The starting design is a 77-residue minibinder that lays two helices against a DUF6973 domain-containing protein from Tenacibaculum. All structures and binding effects described here come from computed models of the complex, not from measurements.

Target sequence, possibly one domain of the protein: MLISEKAYQIADSIKKTPLLDGDASGGQVDAFRHAFWMAILRQEIGKTAARSLGKSHEKENYRTYKKSKLEDGVVPDKIATTMDLFNNEVGLSLTRKGGEIPEKSLIYRVINEIYFGRLKVIKKDSVGNFLTCNNKPISLKSLKGKWENNKCLVNSNYKK

Starting design: DDELEDLERYLEFLSEFVRQLREEFKRRGIDNEEIFNELLEEMQDSAEDDNGQDFDSPEGFDYYVKKFEKTLDGLEQ

A model of the two together, with the target as the first chain:
Amino acid sequence: MLISEKAYQIADSIKKTPLLDGDASGGQVDAFRHAFWMAILRQEIGKTAARSLGKSHEKENYRTYKKSKLEDGVVPDKIATTMDLFNNEVGLSLTRKGGEIPEKSLIYRVINEIYFGRLKVIKKDSVGNFLTCNNKPISLKSLKGKWENNKCLVNSNYKK
Amino acid sequence: DDELEDLERYLEFLSEFVRQLREEFKRRGIDNEEIFNELLEEMQDSAEDDNGQDFDSPEGFDYYVKKFEKTLDGLEQ
């Protein structure tokens, strides 16, 4: 099983628990998946190679956007890409090439990083509407067809 | 399969562990999320360093919850 597929599978299992916010598209579960993926990947192939694969994955987001295809139920945008690259870097910082941190320990570690607010998530209100950094609601209609938009990145422990 | 079942058991364990620690923290009237997160990280560090207890076993659960409680006792003095 590819490391990216394993990271997705673990994140999907976490989504079903109260450990994180249950949000796999710009939320804490999404942040977990990216950081965990990069952390495991660095142990296997080293920092430079892992970062390169992470960047290549995020370049596919732009191609997906251009085709108007969905990723995890949403069309990708620049804010999601920026968030993912940030969270990738946090994940890369957690391990070393040839490291032997057990999978369970690394799961717990990444959850702690999220609780400390060291990752990024996309700002949403309590019902899941996107917000600007000034807490103005952003309609889904206004986001259609736009790579750049007024969504806001906040720390992974952001409340409301 | 066995790997997925083991993962789901661990996540269920971790969910209950965090829940109980949050409730005990709340019960003591300590309203500081940063302190809770620091203690949770210390529990992880302790579990990684400890050779004597399997963290995600019934015995490990009881041991680390009690360790958390003793740490809180020290903070209240």
């Amino acid at each position: 099983m590819l490391i990216s597929e394993k990271a997705y599978q673990i994140a999907d299992s976490i989504k079903k628990t109260p450990l994180l916010d249950g949000d796999a598209s710009g939320g804490q579960v999404d942040a977990f998946r990216h950081a965990f993926w990069m952390a495991i990947l660095r142990q296997e192939i080293g920092k430079t190679a892992a970062r390169s694969l992470g960047k290549s994955h995020e370049k596919e987001n732009y191609r997906t956007y251009k085709k108007s295809k969905l990723e995890d139920g949403v069309v990708p945008d620049k804010i999601a890409t920026t968030m993912d690259l940030f969270n990738n870097e946090v994940g890369l910082s957690l391990t070393r090439k040839g490291g032997e941190i057990p999978e369970k320990s690394l799961i717990y570690r990444v959850i702690n990083e999220i609780y400390f607010g060291r990752l990024k998530v996309i700002k949403k209100d309590s019902v899941g509407n996107f917000l600007t950094c000034n807490n103005k609601p952003i309609s889904l209609k206004s986001l259609k067809g736009k790579w750049e938009n007024n969504k806001c990145l906040v720390n992974s422990n952001y409340k409301k | 399969d066995d790997e997925l079942e083991d993962l789901e058991r661990y996540l269920e364990f971790l969910s209950e562990f965090v829940r109980q620690l949050r409730e005990e923290f709340k019960r003591r009237g300590i309203d500081n999320e940063e302190i809770f997160n620091e203690l949770l990280e210390e529990m992880q560090d302790s579990a990684e360093d400890d050779n004597g207890q399997d963290f995600d076993s019934p015995e490990g659960f009881d041991y680390y919850v009690k360790k958390f409680e003793k740490t809180l006792d020290g903070l209240e003095q």

The binder's first helix sets Leu7, Leu11, Leu14 and Val18 along a hydrophobic strip formed by target Ile10, Ile14 and Leu19. Its second helix covers target Tyr108, Tyr115 and Phe116, while acidic binder residues pair with target Lys104 and Arg109. This design is the first running best.

Q: What does L11F/Q44M do?

A: It is predicted to be strongly damaging. Binder Leu11 lay against target Ser13 and Ile14, and binder Gln44 hydrogen-bonded to target Ser105 and Asn112. The candidate cannot be placed reliably, so its new contacts are unknown, and neither mutation can be blamed alone.

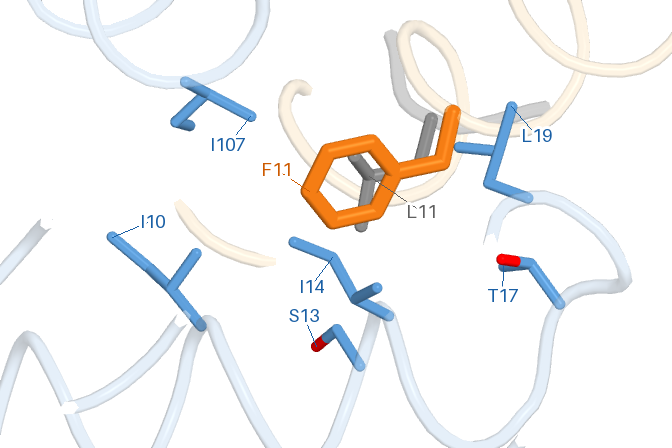
L11F near target Ile10, Ser13 and Ile14, with the old side chain gray, the new one orange and target residues blue. Each close-up shows one of several predicted models, with close polar atoms joined by dashes; some don't hold up in repeat predictions, and the text doesn't count them.

Q: How does E8Q fare?

A: The predicted effect is large and negative. Binder Glu8 only grazed target Ser13, and the uncharged glutamine makes no lasting contact. So small a contact change does not explain the result.

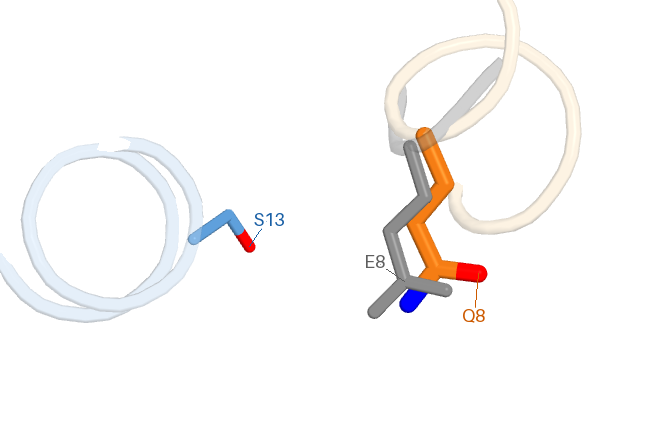
E8Q beside target Ser13.

Q: What about L40E/M43F?

A: The pair is predicted to be highly deleterious, and its placement is uncertain. Binder Leu40 rested on target Tyr108 and Tyr115, while binder Met43 brushed Tyr108. Burying a charge against these rings may be costly, though the bulky phenylalanine could also contribute.

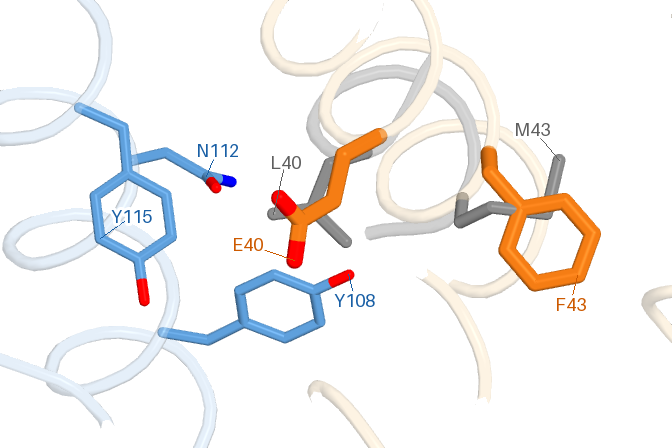
L40E/M43F overlaid on the earlier pose, with target Tyr108, Asn112 and Tyr115.

Q: How does L40V/E48D compare?

A: This candidate is predicted to be severely damaging, with no dependable binding arrangement. Both side chains shorten, so they may fall short of their old target partners: the tyrosines for binder Leu40, and Ser105 and Arg109 for binder Glu48.

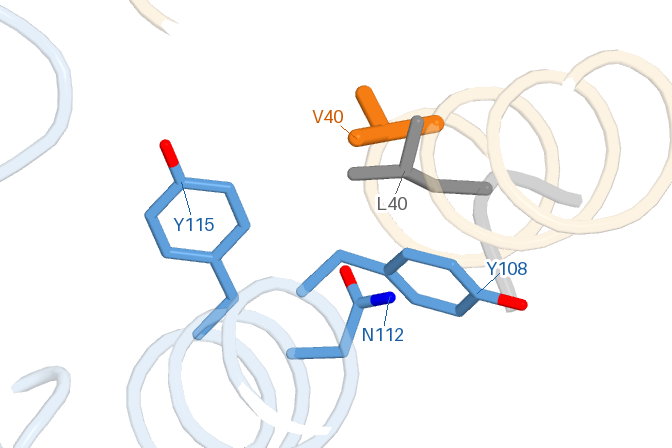
L40V with target Tyr108, Asn112 and Tyr115.

Q: What follows from D6E?

A: Its predicted effect is strongly negative. The longer acid keeps the salt bridge to target Lys104, but binder Glu41, on the other helix, loses its bridge to target Arg109. The local contact offers no explanation.

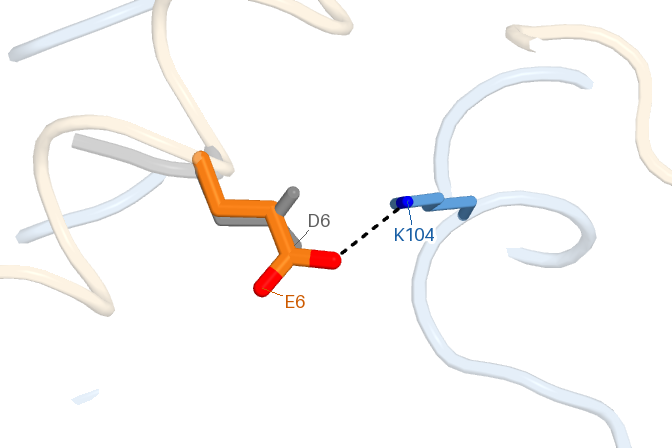
D6E beside target Lys104.

Q: And F55Y?

A: It is predicted to be very deleterious. This binder loop residue gains a hydroxyl and still leans on target Tyr108. Binder Glu41 again loses its bridge to target Arg109, for no evident reason.

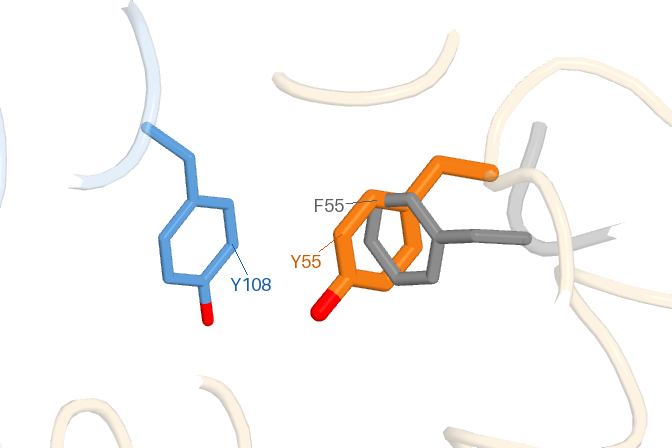
F55Y beside target Tyr108.

Q: What happens with L11Q/E38D?

A: A large negative effect is predicted, and the binder's position becomes unclear. Polar glutamine may suit target Ile14 less than leucine did, and the shorter aspartate may miss target Phe116, which glutamate touched. The two effects cannot be separated.

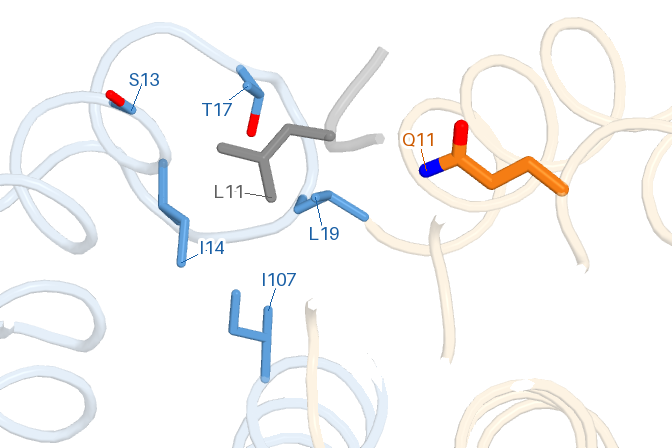
L11Q overlaid on the earlier pose, with target Ser13, Ile14 and Leu19.

Q: What does Y10M/E38R change?

A: It is predicted to be damaging. Binder Met10 reaches target Ile107 and Tyr108 but lacks the tyrosine's hydrogen bond to the backbone of target Lys104, and binder Arg38 scarcely meets target Phe116. Binder Asp6 also loses its salt bridge, and binder Leu40 its hold on Tyr108. These losses may outweigh the added packing.

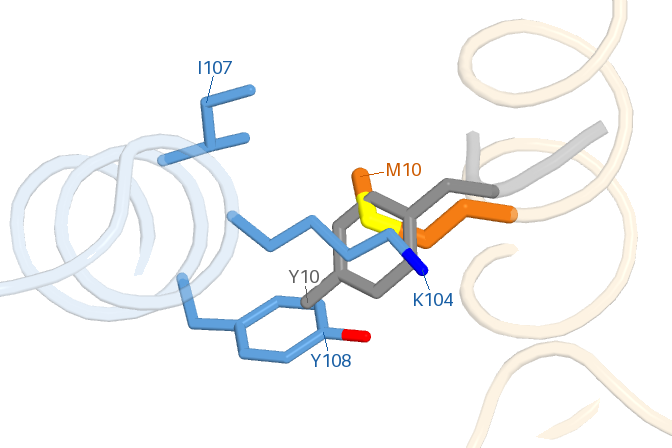
Y10M with target Lys104, Ile107 and Tyr108.

Q: How does L4D fare?

A: The mutation is predicted to be neutral, and the starting design remains the running best. Aspartate gives up the leucine's contact with target Gln9, suggesting that this contact matters little. Elsewhere, one hydrogen bond forms and another disappears.

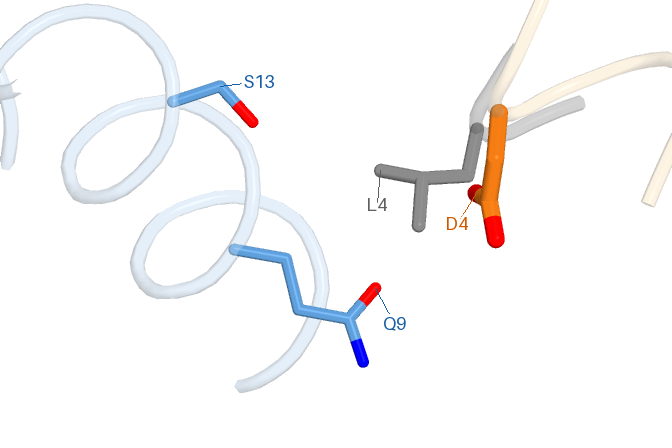
L4D near target Gln9 and Ser13.

Q: What about Q44L?

A: It is predicted to be highly beneficial and becomes the running best. Leucine gives up the glutamine's two hydrogen bonds and nestles against target Ser105, Tyr108 and Arg109, while the backbones of binder Asn37 and Glu41 gain hydrogen bonds to target Asn112. A nonpolar side chain probably suits the tyrosine ring and the arginine's hydrocarbon stem. Methionine was tried here only alongside L11F, so its own effect is unknown.

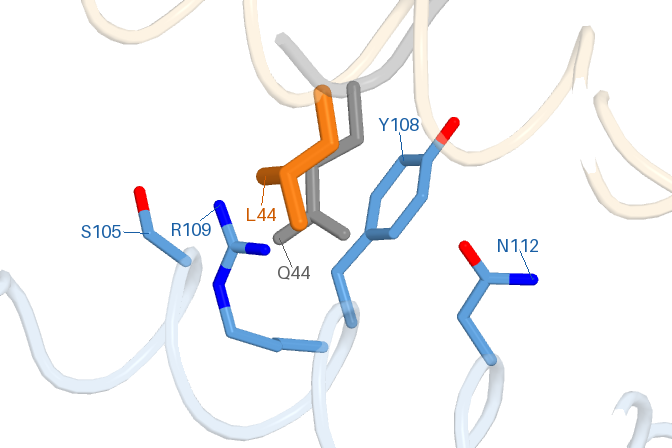
Q44L with target Ser105, Tyr108, Arg109 and Asn112.

Q: With Leu44 carried forward, what does S15D do?

A: The predicted effect is sharply negative. Like serine, aspartate touches target Pro18 and Leu19, but binder Val18 loses Leu19 and both new bonds to target Asn112 vanish. A charge probably sits poorly on this nonpolar loop.

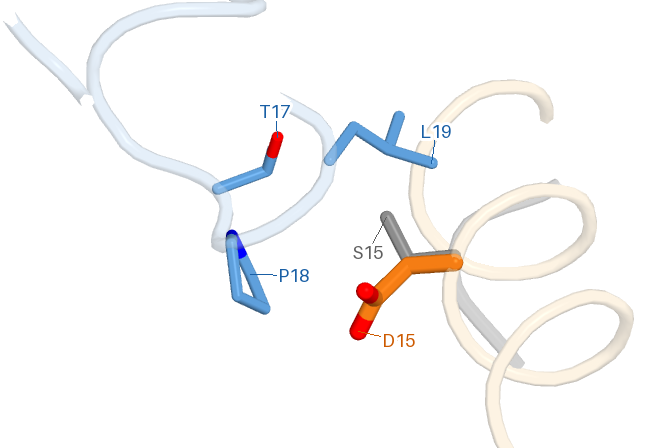
S15D with target Thr17, Pro18 and Leu19.

Q: How does L7I/S15V compare?

A: It is predicted to be advantageous, and both mutations join the running best. Binder Ile7 keeps target Ile10 and adds Lys104 and Ile107, while binder Val15 adds target Thr17 to Pro18 and Leu19. Binder Glu8 now hydrogen-bonds to target Ser13. Fuller nonpolar packing is a plausible cause, though neither mutation is tested alone.

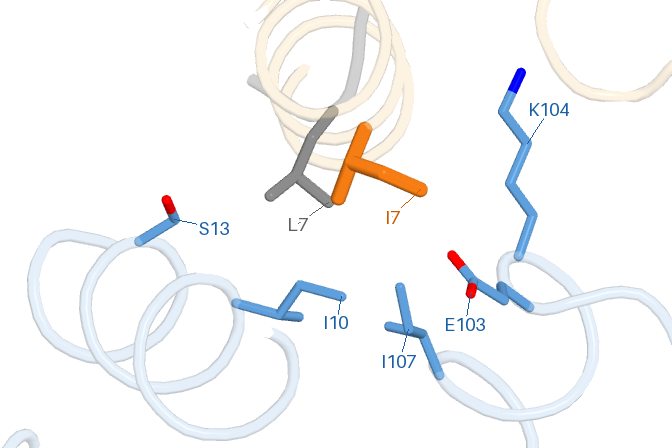
L7I with target Ile10, Lys104 and Ile107.

Q: What happens with V18K?

A: It is predicted to be severely deleterious, and no trustworthy pose emerges. Binder Val18 sat against target Leu19, a hydrophobic contact that a long, charged lysine probably cannot replace.

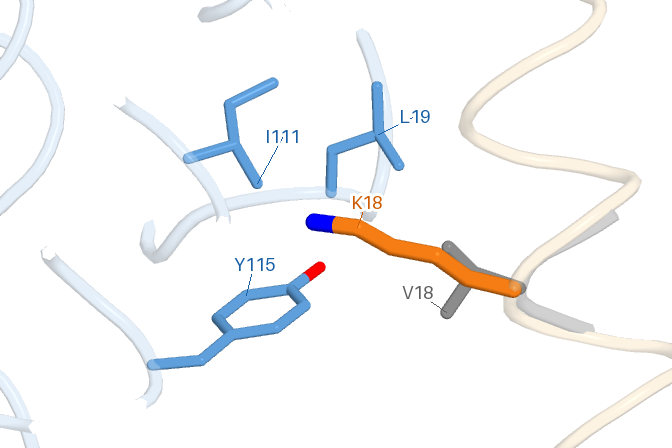
V18K overlaid on the earlier pose, with target Leu19, Ile111 and Tyr115.

Q: And V18K/N37L?

A: The predicted effect is strongly negative. Binder Lys18 hydrogen-bonds to target Tyr115 instead of covering Leu19. Binder Leu37 still touches target Tyr115 and Phe116, but the hydrogen bonds from this position disappear, and binder Leu40 parts from target Tyr108. New bonds elsewhere apparently do not compensate.

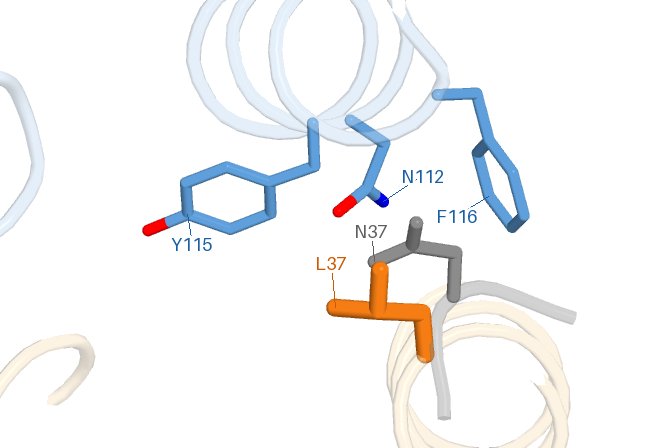
N37L with target Asn112, Tyr115 and Phe116.

Q: What does E8S change?

A: It is predicted to be deleterious. The shorter serine hardly reaches target Ser13, losing the glutamate's hydrogen bond, and binder Ile7 slips off target Lys104. Reach may matter, but cannot be everything, since the similarly sized glutamine also fared poorly in the starting design.

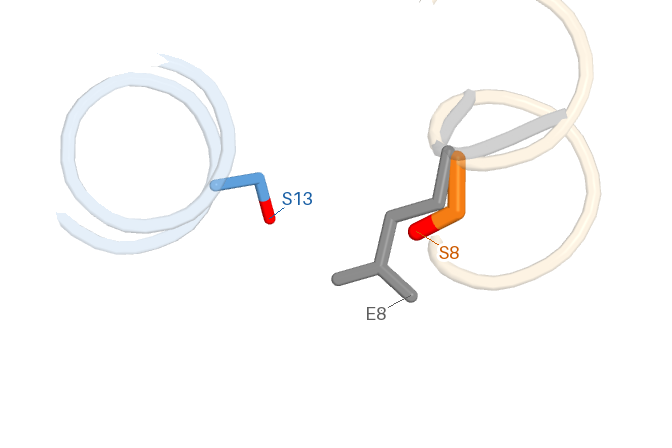
E8S beside target Ser13.

Q: How does N37L fare alone?

A: It is predicted to be very damaging. Leucine preserves packing against target Tyr115 and Phe116, but the hydrogen bonds to target Asn112 and the Tyr115 backbone are lost. Contacts on both binder helices also fall away, suggesting that the asparagine helps position the whole binder.

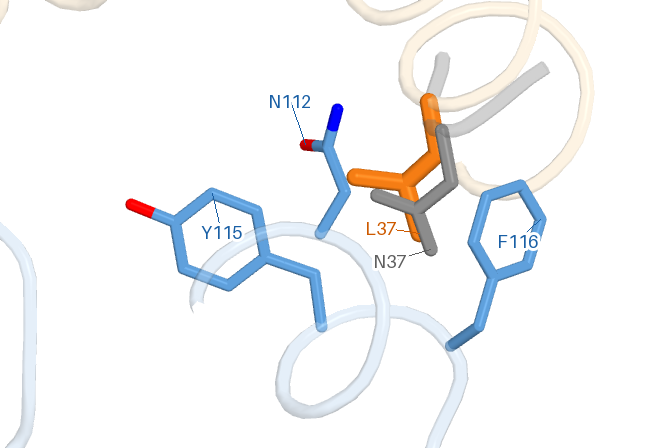
N37L near target Asn112, Tyr115 and Phe116.

Q: What follows from E41V?

A: A large negative effect is predicted. Binder Glu41 formed a salt bridge with target Arg109, bonded through its backbone to target Asn112 and touched target Phe116. Valine merely rests against Asn112. Those losses seem to outweigh any relief from removing a negative charge near target Glu113.

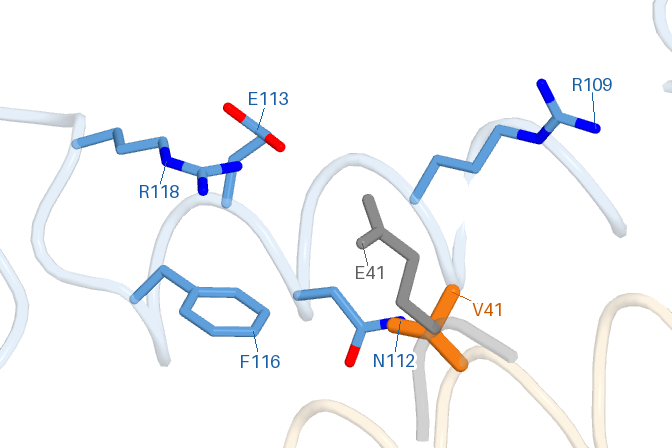
E41V with target Arg109, Asn112, Glu113 and Phe116.

Q: What about D1N/L40F?

A: This candidate is predicted to be damaging. Binder position 1, previously free of lasting contacts, now brushes target Met1 and Gln9. Binder Phe40 keeps target Tyr108 and Asn112 as neighbors but loses Tyr115 and its own backbone bond to Tyr108, and binder Glu41 loses its salt bridge. The ring may fit less well than leucine, though its effect is not isolated.

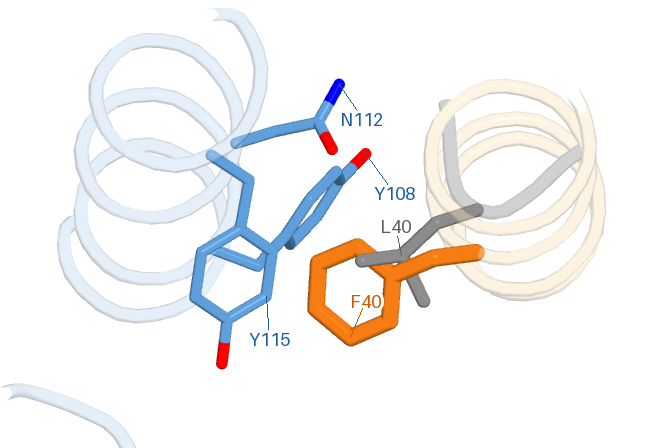
L40F with target Tyr108, Asn112 and Tyr115.

Q: What does L4K/M43V do?

A: It is predicted to be strongly deleterious. Binder Lys4 leaves target Gln9 and just skims Ser13, while binder Val43 loses the methionine's faint contact with target Tyr108. Binder Ile7, Glu8 and Leu40 each shed a contact too, hinting at a wider shift that cannot be assigned to either mutation.

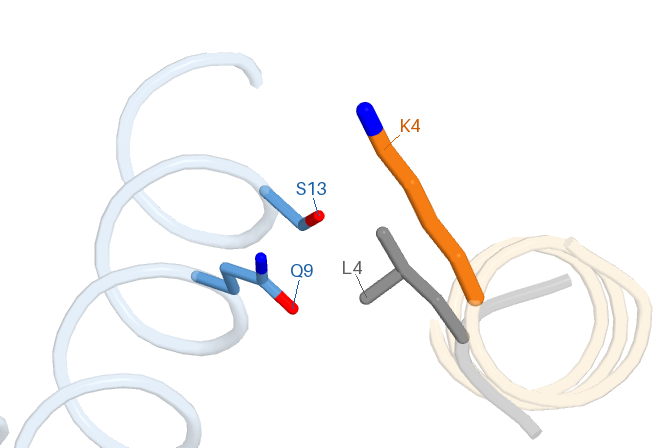
L4K near target Gln9 and Ser13.

Q: Which design is best overall?

A: The one carrying L7I/S15V/Q44L. Its predicted effect relative to the start is large and positive, and its interface is modelled with confidence.

Final design: DDELEDIERYLEFLVEFVRQLREEFKRRGIDNEEIFNELLEEMLDSAEDDNGQDFDSPEGFDYYVKKFEKTLDGLEQ

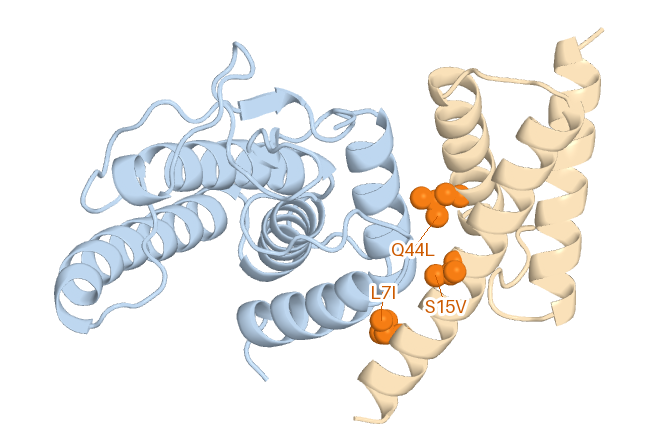
The final complex, with the target pale blue, the binder pale orange and the side chains of L7I/S15V/Q44L as orange spheres.

Q: What does this target want from a binder?

A: The predictions favor aliphatic side chains on two patches. On the first helix, binder Ile7, Leu11, Leu14, Val15 and Val18 cover target Ile10, Ile14 and the loop from Thr17 to Leu19. On the second, binder Leu40 and Leu44 meet target Tyr108, with leucine at 44 giving the clearest single gain.

They also favor keeping the surrounding polar contacts: binder Asn37 and Tyr10 bonding to the target backbone, binder Glu8 reaching target Ser13, binder Asp6 and Asp56 pairing with target Lys104, and binder Glu41, Asp45 and Glu48 pairing with target Arg109.

In the binder, the predictions argue against aspartate at 15 or lysine at 18, nonpolar replacements for Asn37 or Glu41, and probably changes to Leu11 or Leu40, though those were tried only in pairs. Even conservative mutations such as D6E, E8Q and F55Y carry large predicted costs, so chemical similarity alone is a poor guide here.